# Engineering a nanobody against a PIN domain-containing protein

An aspartate sits on a loop of this PIN domain-containing protein, placing a negative charge beside a patch of helical leucines. A nanobody covering this site must accommodate both kinds of chemistry. All structures and binding effects described here are inferred by computation, not observed in experiments.

Target sequence: MSSKVVLDASALLCLLNDEPGADRVVDVLTRSVIGTANLAEVVSKLRERGLSLDEVREALGGLHLDVRPLSPAQALIIGDLRPSTKALGLSLGDRACLALAIDLQAQMFTTDGPLASADVGITITNVRPLA

Starting nanobody: QVQLVESGGGLVQPGGSLRLSCAASGFTFSDHAMNWVRQPPGKGLEWVSAINRTGGFSYYADSVEGRFTIIRDNDKKMVYLQMTSLKTEDTAVYYCARVKNGVLFVFKGWFDPEGQGTQVTVSS

Folding the sequences together gives this model.
């Protein structure tokens, strides 16, 4: 079992926006991992908020993230997840995050309730406190 | 009537240390991430460091990482910048700044400096 924690985009944005639950992300940050598909989602959200690409690079660079590319083996896992997760409405990005976590045998952090309820053989934690 | 009052600057030799202070008033200090920015002579503003609302997470521009430490005291409404191993390129006016848009440590949404700043001069 890996001590790594895979972050989806929502978990990383929770830290970047200093939202409730951010402290839980800080606690794992030095052993966290994010996939390139999910990093692209974070970049997209920051750009939509008006940060230039240079500002996005500076903000993300300070976190010293462990970024992993989407591999061909993970692509098969992503596809294989579709039938069992279709009812949850999980996006391609959600399944990419799950595939990385499965591949690493690592737990996963998110703020998305439906994703956290997926029964896919890994522990998924919703870091957002219940309102 | 937001006020940020920076102090603690001065003349220091390369390799020296300084601690900058920023006294805040006129807003709910604990609701805002705080930053240090600097303006070197004849240049635009450069971001230096950020600290989240609680002080539990901080981070730095590459040029100062390992040499500078940002600290906050929410009870006293203070932000500090502990600077060590100072270099001539650290010469600048230093400003503290609050972030108003909820984004912790990016430049978007931070005001132009709201205080006079404090001059740091690193020269042999």
């Amino acid at each position: 079992m890996s001590s790594k924690v895979v972050l989806d985009a929502s978990a990383l944005l929770c830290l970047l926006n200093d939202e409730p639950g951010a402290d839980r992300v800080v606690d794992v940050l030095t052993r966290s991992v994010i996939g390139t598909a999910n990093l692209a989602e974070v970049v997209s959200k920051l750009r939509e908020r008006g940060l230039s690409l240079d500002e996005v690079r500076e903000a993300l660079g300070g976190l010293h993230l462990d970024v992993r590319p989407l591999s061909p083996a993970q692509a098969l896992i992503i596809g294989d997840l579709r039938p069992s997760t279709k009812a949850l409405g999980l996006s391609l990005g959600d399944r990419a995050c799950l595939a990385l976590a499965i591949d690493l045998q690592a737990q996963m952090f998110t703020t998305d309730g439906p994703l956290a309820s997926a029964d896919v053989g890994i522990t998924i934690t919703n870091v957002r406190p219940l309102a | 009537q937001v006020q940020l009052v920076e102090s603690g600057g001065g003349l220091v030799q390369p390799g020296g240390s300084l601690r900058l202070s920023c006294a805040a008033s006129g807003f709910t200090f604990s609701d805002h991430a705080m930053n240090w920015v600097r303006q070197p002579p004849g240049k635009g503003l450069e971001w230096v460091s950020a600290i989240n609302r609680t002080g539990g997470f901080s981070y730095y521009a590459d040029s100062v990482e390992g040499r500078f430490t940002i600290i906050r005291d929410n009870d006293k409404k203070m932000v500090y910048l502990q600077m060590t191993s100072l270099k001539t390129e650290d010469t600048a006016v230093y400003y503290c700044a609050r972030v108003k848009n909820g984004v912790l440590f990016v430049f978007k949404g931070w005001f132009d400096p709201e205080g006079q700043g404090t001059q740091v001069t690193v020269s042999s």

Numbering is sequential along each chain and follows no antibody scheme. Initially, binder Arg53 forms a salt bridge with the aspartate, target Asp18, while binder Phe57 rests against target Leu15, Val26, Leu29 and Leu63. Each mutant is made from, and compared with, the best design so far, called the parent sequence.

## Phe57Pro and Asn101Ile

In summary, this pair is a large predicted setback. Proline removes the ring covering the target's hydrophobic patch, and isoleucine replaces an asparagine whose backbone hydrogen-bonds to target Arg49. The mutant cannot be placed reliably on the target. Losing the ring is a plausible cause, but neither substitution is tested alone.

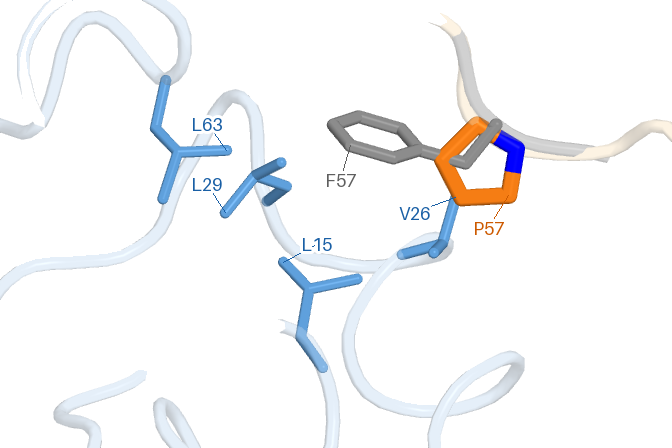
Phe57Pro is overlaid on the parent pose, with the old side chain gray, the new one orange, and target Leu15, Val26, Leu29 and Leu63 blue. The close-ups each come from a single predicted structure, whose polar contacts are dashed; the discussion ignores those that don't recur across predictions.

## Arg53His and Phe105Tyr

Introduced into the parent sequence, these substitutions produce a predicted loss in binding. Histidine is shorter than arginine and mostly uncharged, so it probably pairs less well with target Asp18. Tyrosine adds a hydroxyl to a ring that lies against target Ala59. The mutant's pose is uncertain, and either change could be responsible.

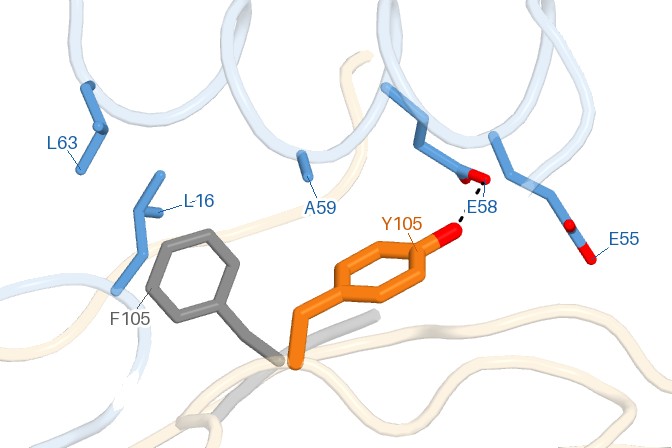
Phe105Tyr is shown with target Leu16, Glu55, Glu58, Ala59 and Leu63.

## Lys108Ile

When Lys108Ile is applied, binding is expected to weaken sharply. Binder Lys108 only grazes target Gly50, yet the mutant has no dependable pose. The contacts do not explain so large an effect.

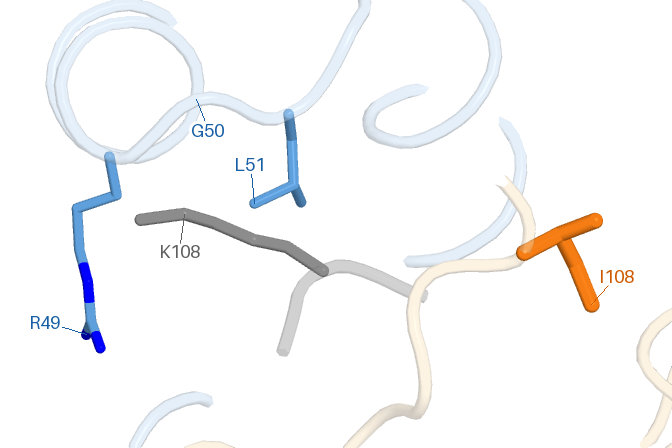
Lys108Ile is overlaid on the parent pose near target Arg49, Gly50 and Leu51.

## Val103Leu

Predicted binding improves after Val103Leu, and this mutant becomes the parent sequence. Valine scarcely reaches target Leu16, Asn17 and Arg49, whereas leucine settles against Asn17 and Arg49. Neighboring binder Leu104 also gains contact with target Leu15. The extra carbon apparently closes a gap, a reminder that even polar residues offer carbon surfaces for packing.

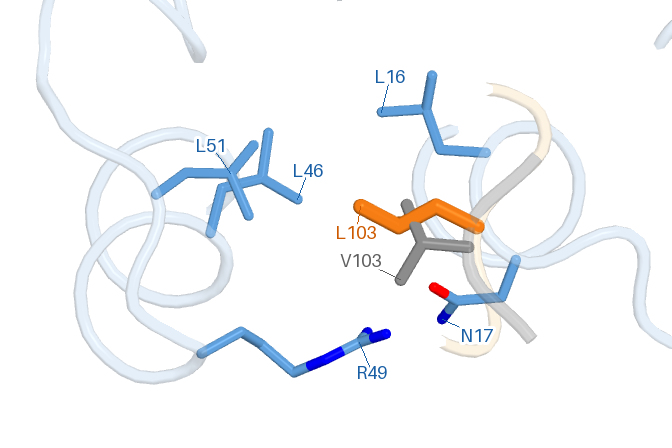
Val103Leu is shown with target Leu16, Asn17, Leu46, Arg49 and Leu51.

## Phe105Glu

Phe105Glu is a large loss for modelled binding. Phenylalanine contacts target Ala59, while the glutamate mutant finds no convincing placement. A carboxylate probably pays heavily for shedding water against this nonpolar surface, and nearby target Glu55 may repel it.

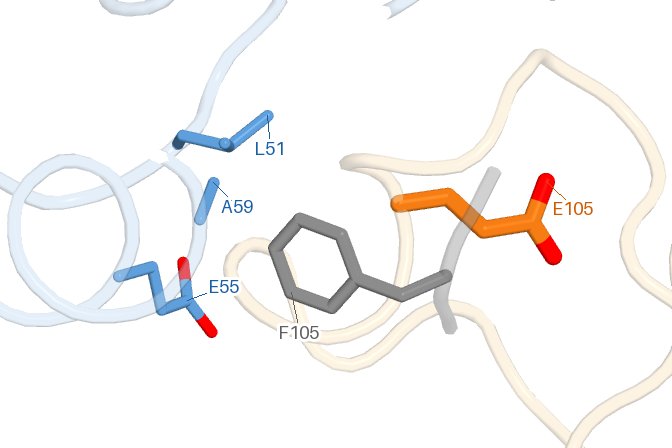
Phe105Glu is overlaid on the parent pose beside target Leu51, Glu55 and Ala59.

## Ala33Pro, Asn52Arg and Gly56Ser

This trio is flagged for a predicted affinity gain and is carried forward. Previously, binder Ala33 and Asn52 only brush target Asp18, and binder Gly56 skims target Val26. Now the proline lies against Asp18, the arginine forms salt bridges with target Asp18 and Asp23 while contacting Ala22, and the serine hydrogen-bonds to Asp23. A long cation and a hydroxyl donor suit these acids, although the gain cannot be divided among the substitutions.

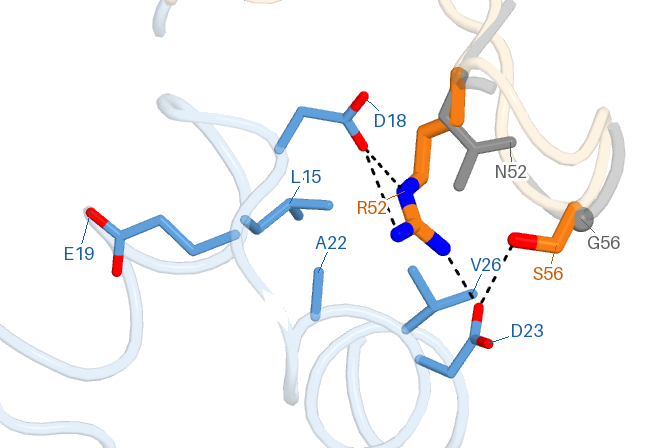
Asn52Arg and Gly56Ser are shown with target Asp18, Glu19, Ala22, Asp23 and Val26.

## Phe57Ser and Asn101Phe

The prediction for this pair amounts to a severe setback. Serine is too small and polar to replace a ring spanning target Leu15, Val26, Leu29 and Leu63, and phenylalanine adds bulk where the binder backbone meets target Arg49. No trustworthy pose emerges. Both mutants lacking binder Phe57 fare badly, but both also make binder position 101 hydrophobic, so the cause remains ambiguous.

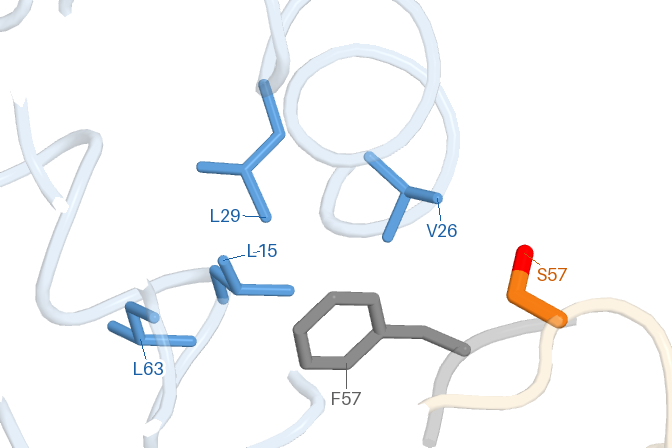
Phe57Ser is shown with target Leu15, Val26, Leu29 and Leu63.

## Asn101Glu and Phe107Ile

Placed in the parent sequence, these substitutions produce a computed gain in binding, and both are kept. Glutamate preserves the hydrogen bond to target Arg49, which comes from the binder backbone. Isoleucine retains phenylalanine's contact with target Leu51 but gives up Glu55, and binder Lys108 acquires a salt bridge to target Glu58. An acid near Arg49 and a smaller hydrophobic group beside Glu55 may each help.

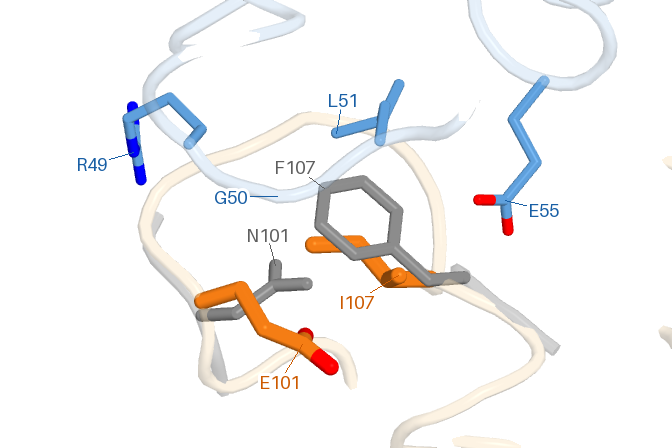
Phe107Ile and Asn101Glu are shown with target Arg49, Gly50, Leu51 and Glu55.

## Leu104Val and Phe111Leu

With this pair applied, binding is expected to weaken greatly. Valine keeps the backbone hydrogen bond to target Leu16 and the packing against Leu16 and Asp18, but no longer reaches Leu15. Binder Pro33, Phe57 and Tyr59 lose contact with target Asp18, Leu15 and Ala59, respectively, and new packing by binder Leu103 and Ile107 apparently cannot compensate. Binder position 111 has no lasting target contact with either side chain.

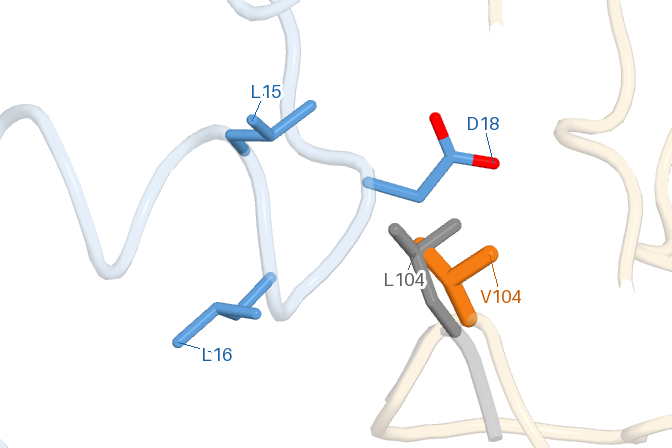
Leu104Val is shown with target Leu15, Leu16 and Asp18.

## Lys108Pro

Predicted binding remains comparable after Lys108Pro, so the parent sequence stands. Lysine lies against target Glu55, hydrogen-bonds to it through the backbone, and pairs with target Glu58. Proline, lacking both charge and an amide hydrogen, merely grazes Glu55, while binder Phe105 gains contact with target Leu16. That packing may offset the losses, or the lysine's polar contacts may be worth little in competition with water.

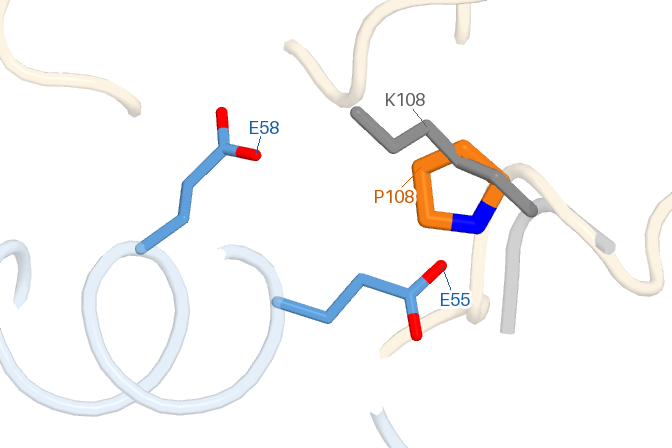
Lys108Pro is shown with target Glu55 and Glu58.

## His32Tyr and Lys108Pro

This pair is binding-neutral in the model and is not adopted. Neither histidine nor tyrosine at binder position 32 steadily touches the target, and proline again forfeits the lysine's interactions. Binder Phe105, Ile107 and Trp110 pick up target Leu16, Glu55 and Gly50, respectively, while binder Tyr59 loses target Ala59. The tyrosine seems to add little to proline alone.

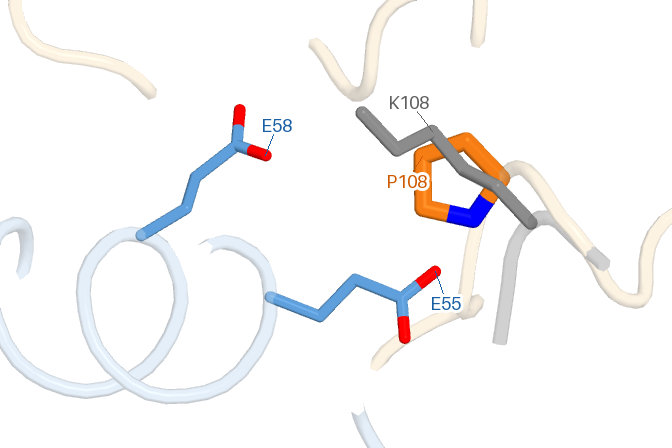
Lys108Pro in the double mutant is shown with target Glu55 and Glu58.

## Arg52Tyr, Arg53Ser and Gly109Arg

These substitutions are flagged for a large predicted affinity loss. They remove the arginines that pair with target Asp18 and Asp23 and put a bulky residue where glycine just reaches target Glu55. The complex is no longer modelled with confidence. Lost charge pairing is a likely explanation, although replacing a flexible glycine could also distort the binder's loop.

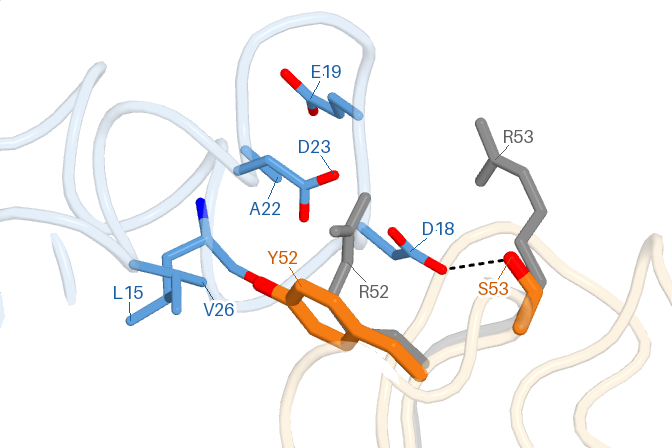
Arg52Tyr and Arg53Ser are shown with target Asp18, Glu19, Ala22 and Asp23.

## Thr54Ser and Phe111Leu

Taken together, these substitutions are a predicted setback. Serine loses threonine's faint contact with target Asp23, and binder position 111 stays out of steady contact. Binder Arg52 gains packing against target Asp18 and Ala22, and binder Arg53 gains a backbone hydrogen bond to Asp18, but the salt bridge from binder Lys108 to target Glu58 disappears. These mixed changes offer no clear explanation.

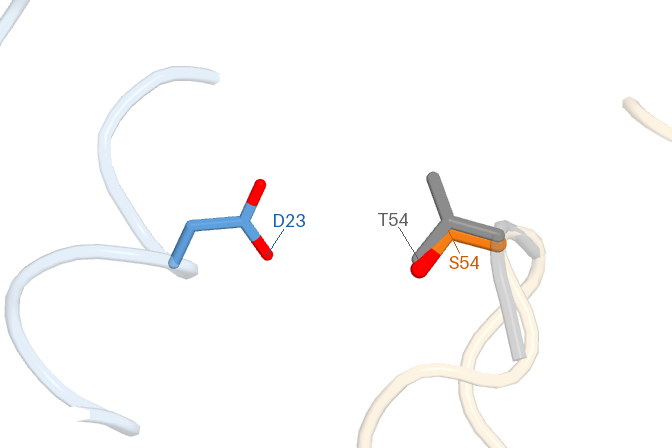
Thr54Ser is shown with target Asp23.

## Leu104Val

Introduced alone into the parent sequence, Leu104Val produces a loss in predicted binding. Valine again keeps the backbone bond to target Leu16 but falls short of Leu15. Binder Phe57 also loses Leu15, and binder Tyr59 loses target Ala59 and Gly62, although binder Arg52, Arg53 and Leu103 gain contacts. Leucine's length therefore seems to support the surrounding packing. The loss is larger when Phe111Leu is included, suggesting an indirect cost from that substitution.

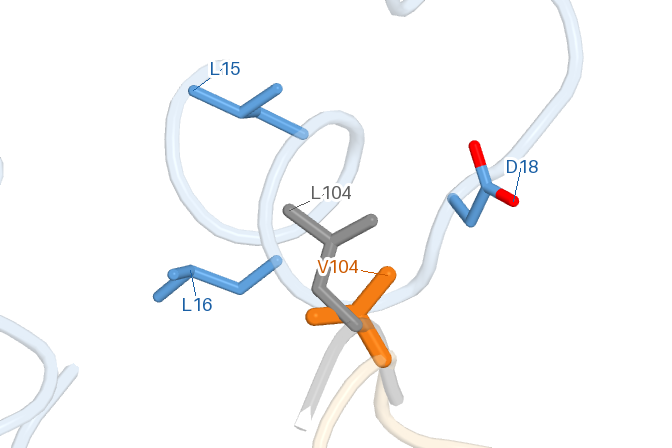
Leu104Val alone is shown with target Leu15, Leu16 and Asp18.

## Thr54Ser and Tyr59Ile

When these substitutions are applied, binding is expected to strengthen, and both are retained. Isoleucine keeps tyrosine's contacts with target Gly62 and Leu63 while releasing Ala59, and serine makes no steady contact. As in the earlier Thr54Ser mutant, binder Arg52 and Arg53 engage target Asp18 more fully and binder Lys108 loses its salt bridge. Binder Phe105 also leaves target Leu51. Because the shared changes accompany opposite outcomes, the difference probably lies in a compact isoleucine suiting the target helix, in keeping binder Phe111, or in both.

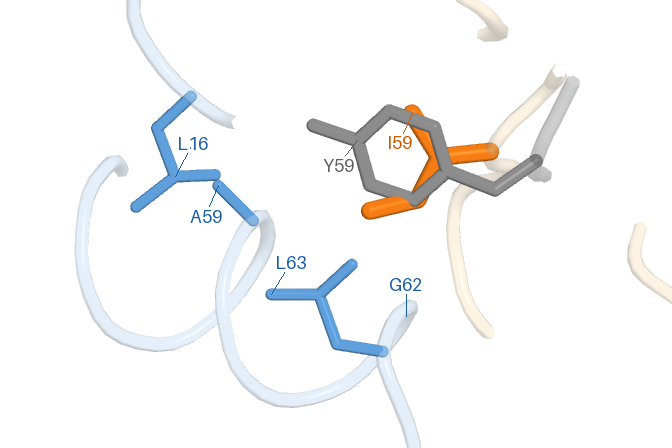
Tyr59Ile is shown with target Leu16, Ala59, Gly62 and Leu63.

## The accumulated substitutions

The best design combines Ala33Pro, Asn52Arg, Thr54Ser, Gly56Ser, Tyr59Ile, Asn101Glu, Val103Leu and Phe107Ile. Its predicted binding is far better than that of the starting nanobody, and its interface is modelled with confidence.

Final sequence: QVQLVESGGGLVQPGGSLRLSCAASGFTFSDHPMNWVRQPPGKGLEWVSAIRRSGSFSIYADSVEGRFTIIRDNDKKMVYLQMTSLKTEDTAVYYCARVKEGLLFVIKGWFDPEGQGTQVTVSS

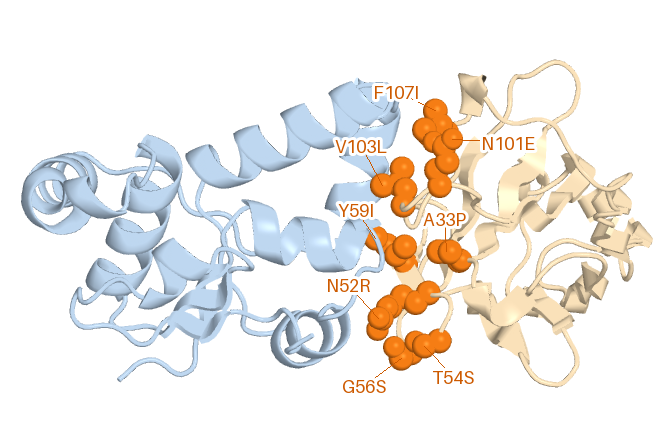
The final complex is shown with the target pale blue, the binder pale orange, and the substituted side chains as orange spheres.

## What this target wants from a binder

At target Asp18 and Asp23, the predictions favor long, positive side chains, supplied by binder Arg52 and Arg53, with Pro33 packed alongside. Over the leucine-rich surface, they favor hydrophobic binder residues of suitable reach: phenylalanine at 57 and 105, leucine at 103 and 104, and isoleucine at 59 and 107. Hydrogen bonds from the binder backbone to target Leu16, Arg49 and Glu55 accompany this packing. The evidence is most direct at binder positions 103 to 105, each of which is changed alone.

The predictions disfavor an acid at binder position 105, shortening Leu104 to valine, and isoleucine at 108, although proline is tolerated there in a later parent sequence. Combined substitutions also argue, less directly, against removing the binder's paired arginines, its Phe57 ring or its Phe111.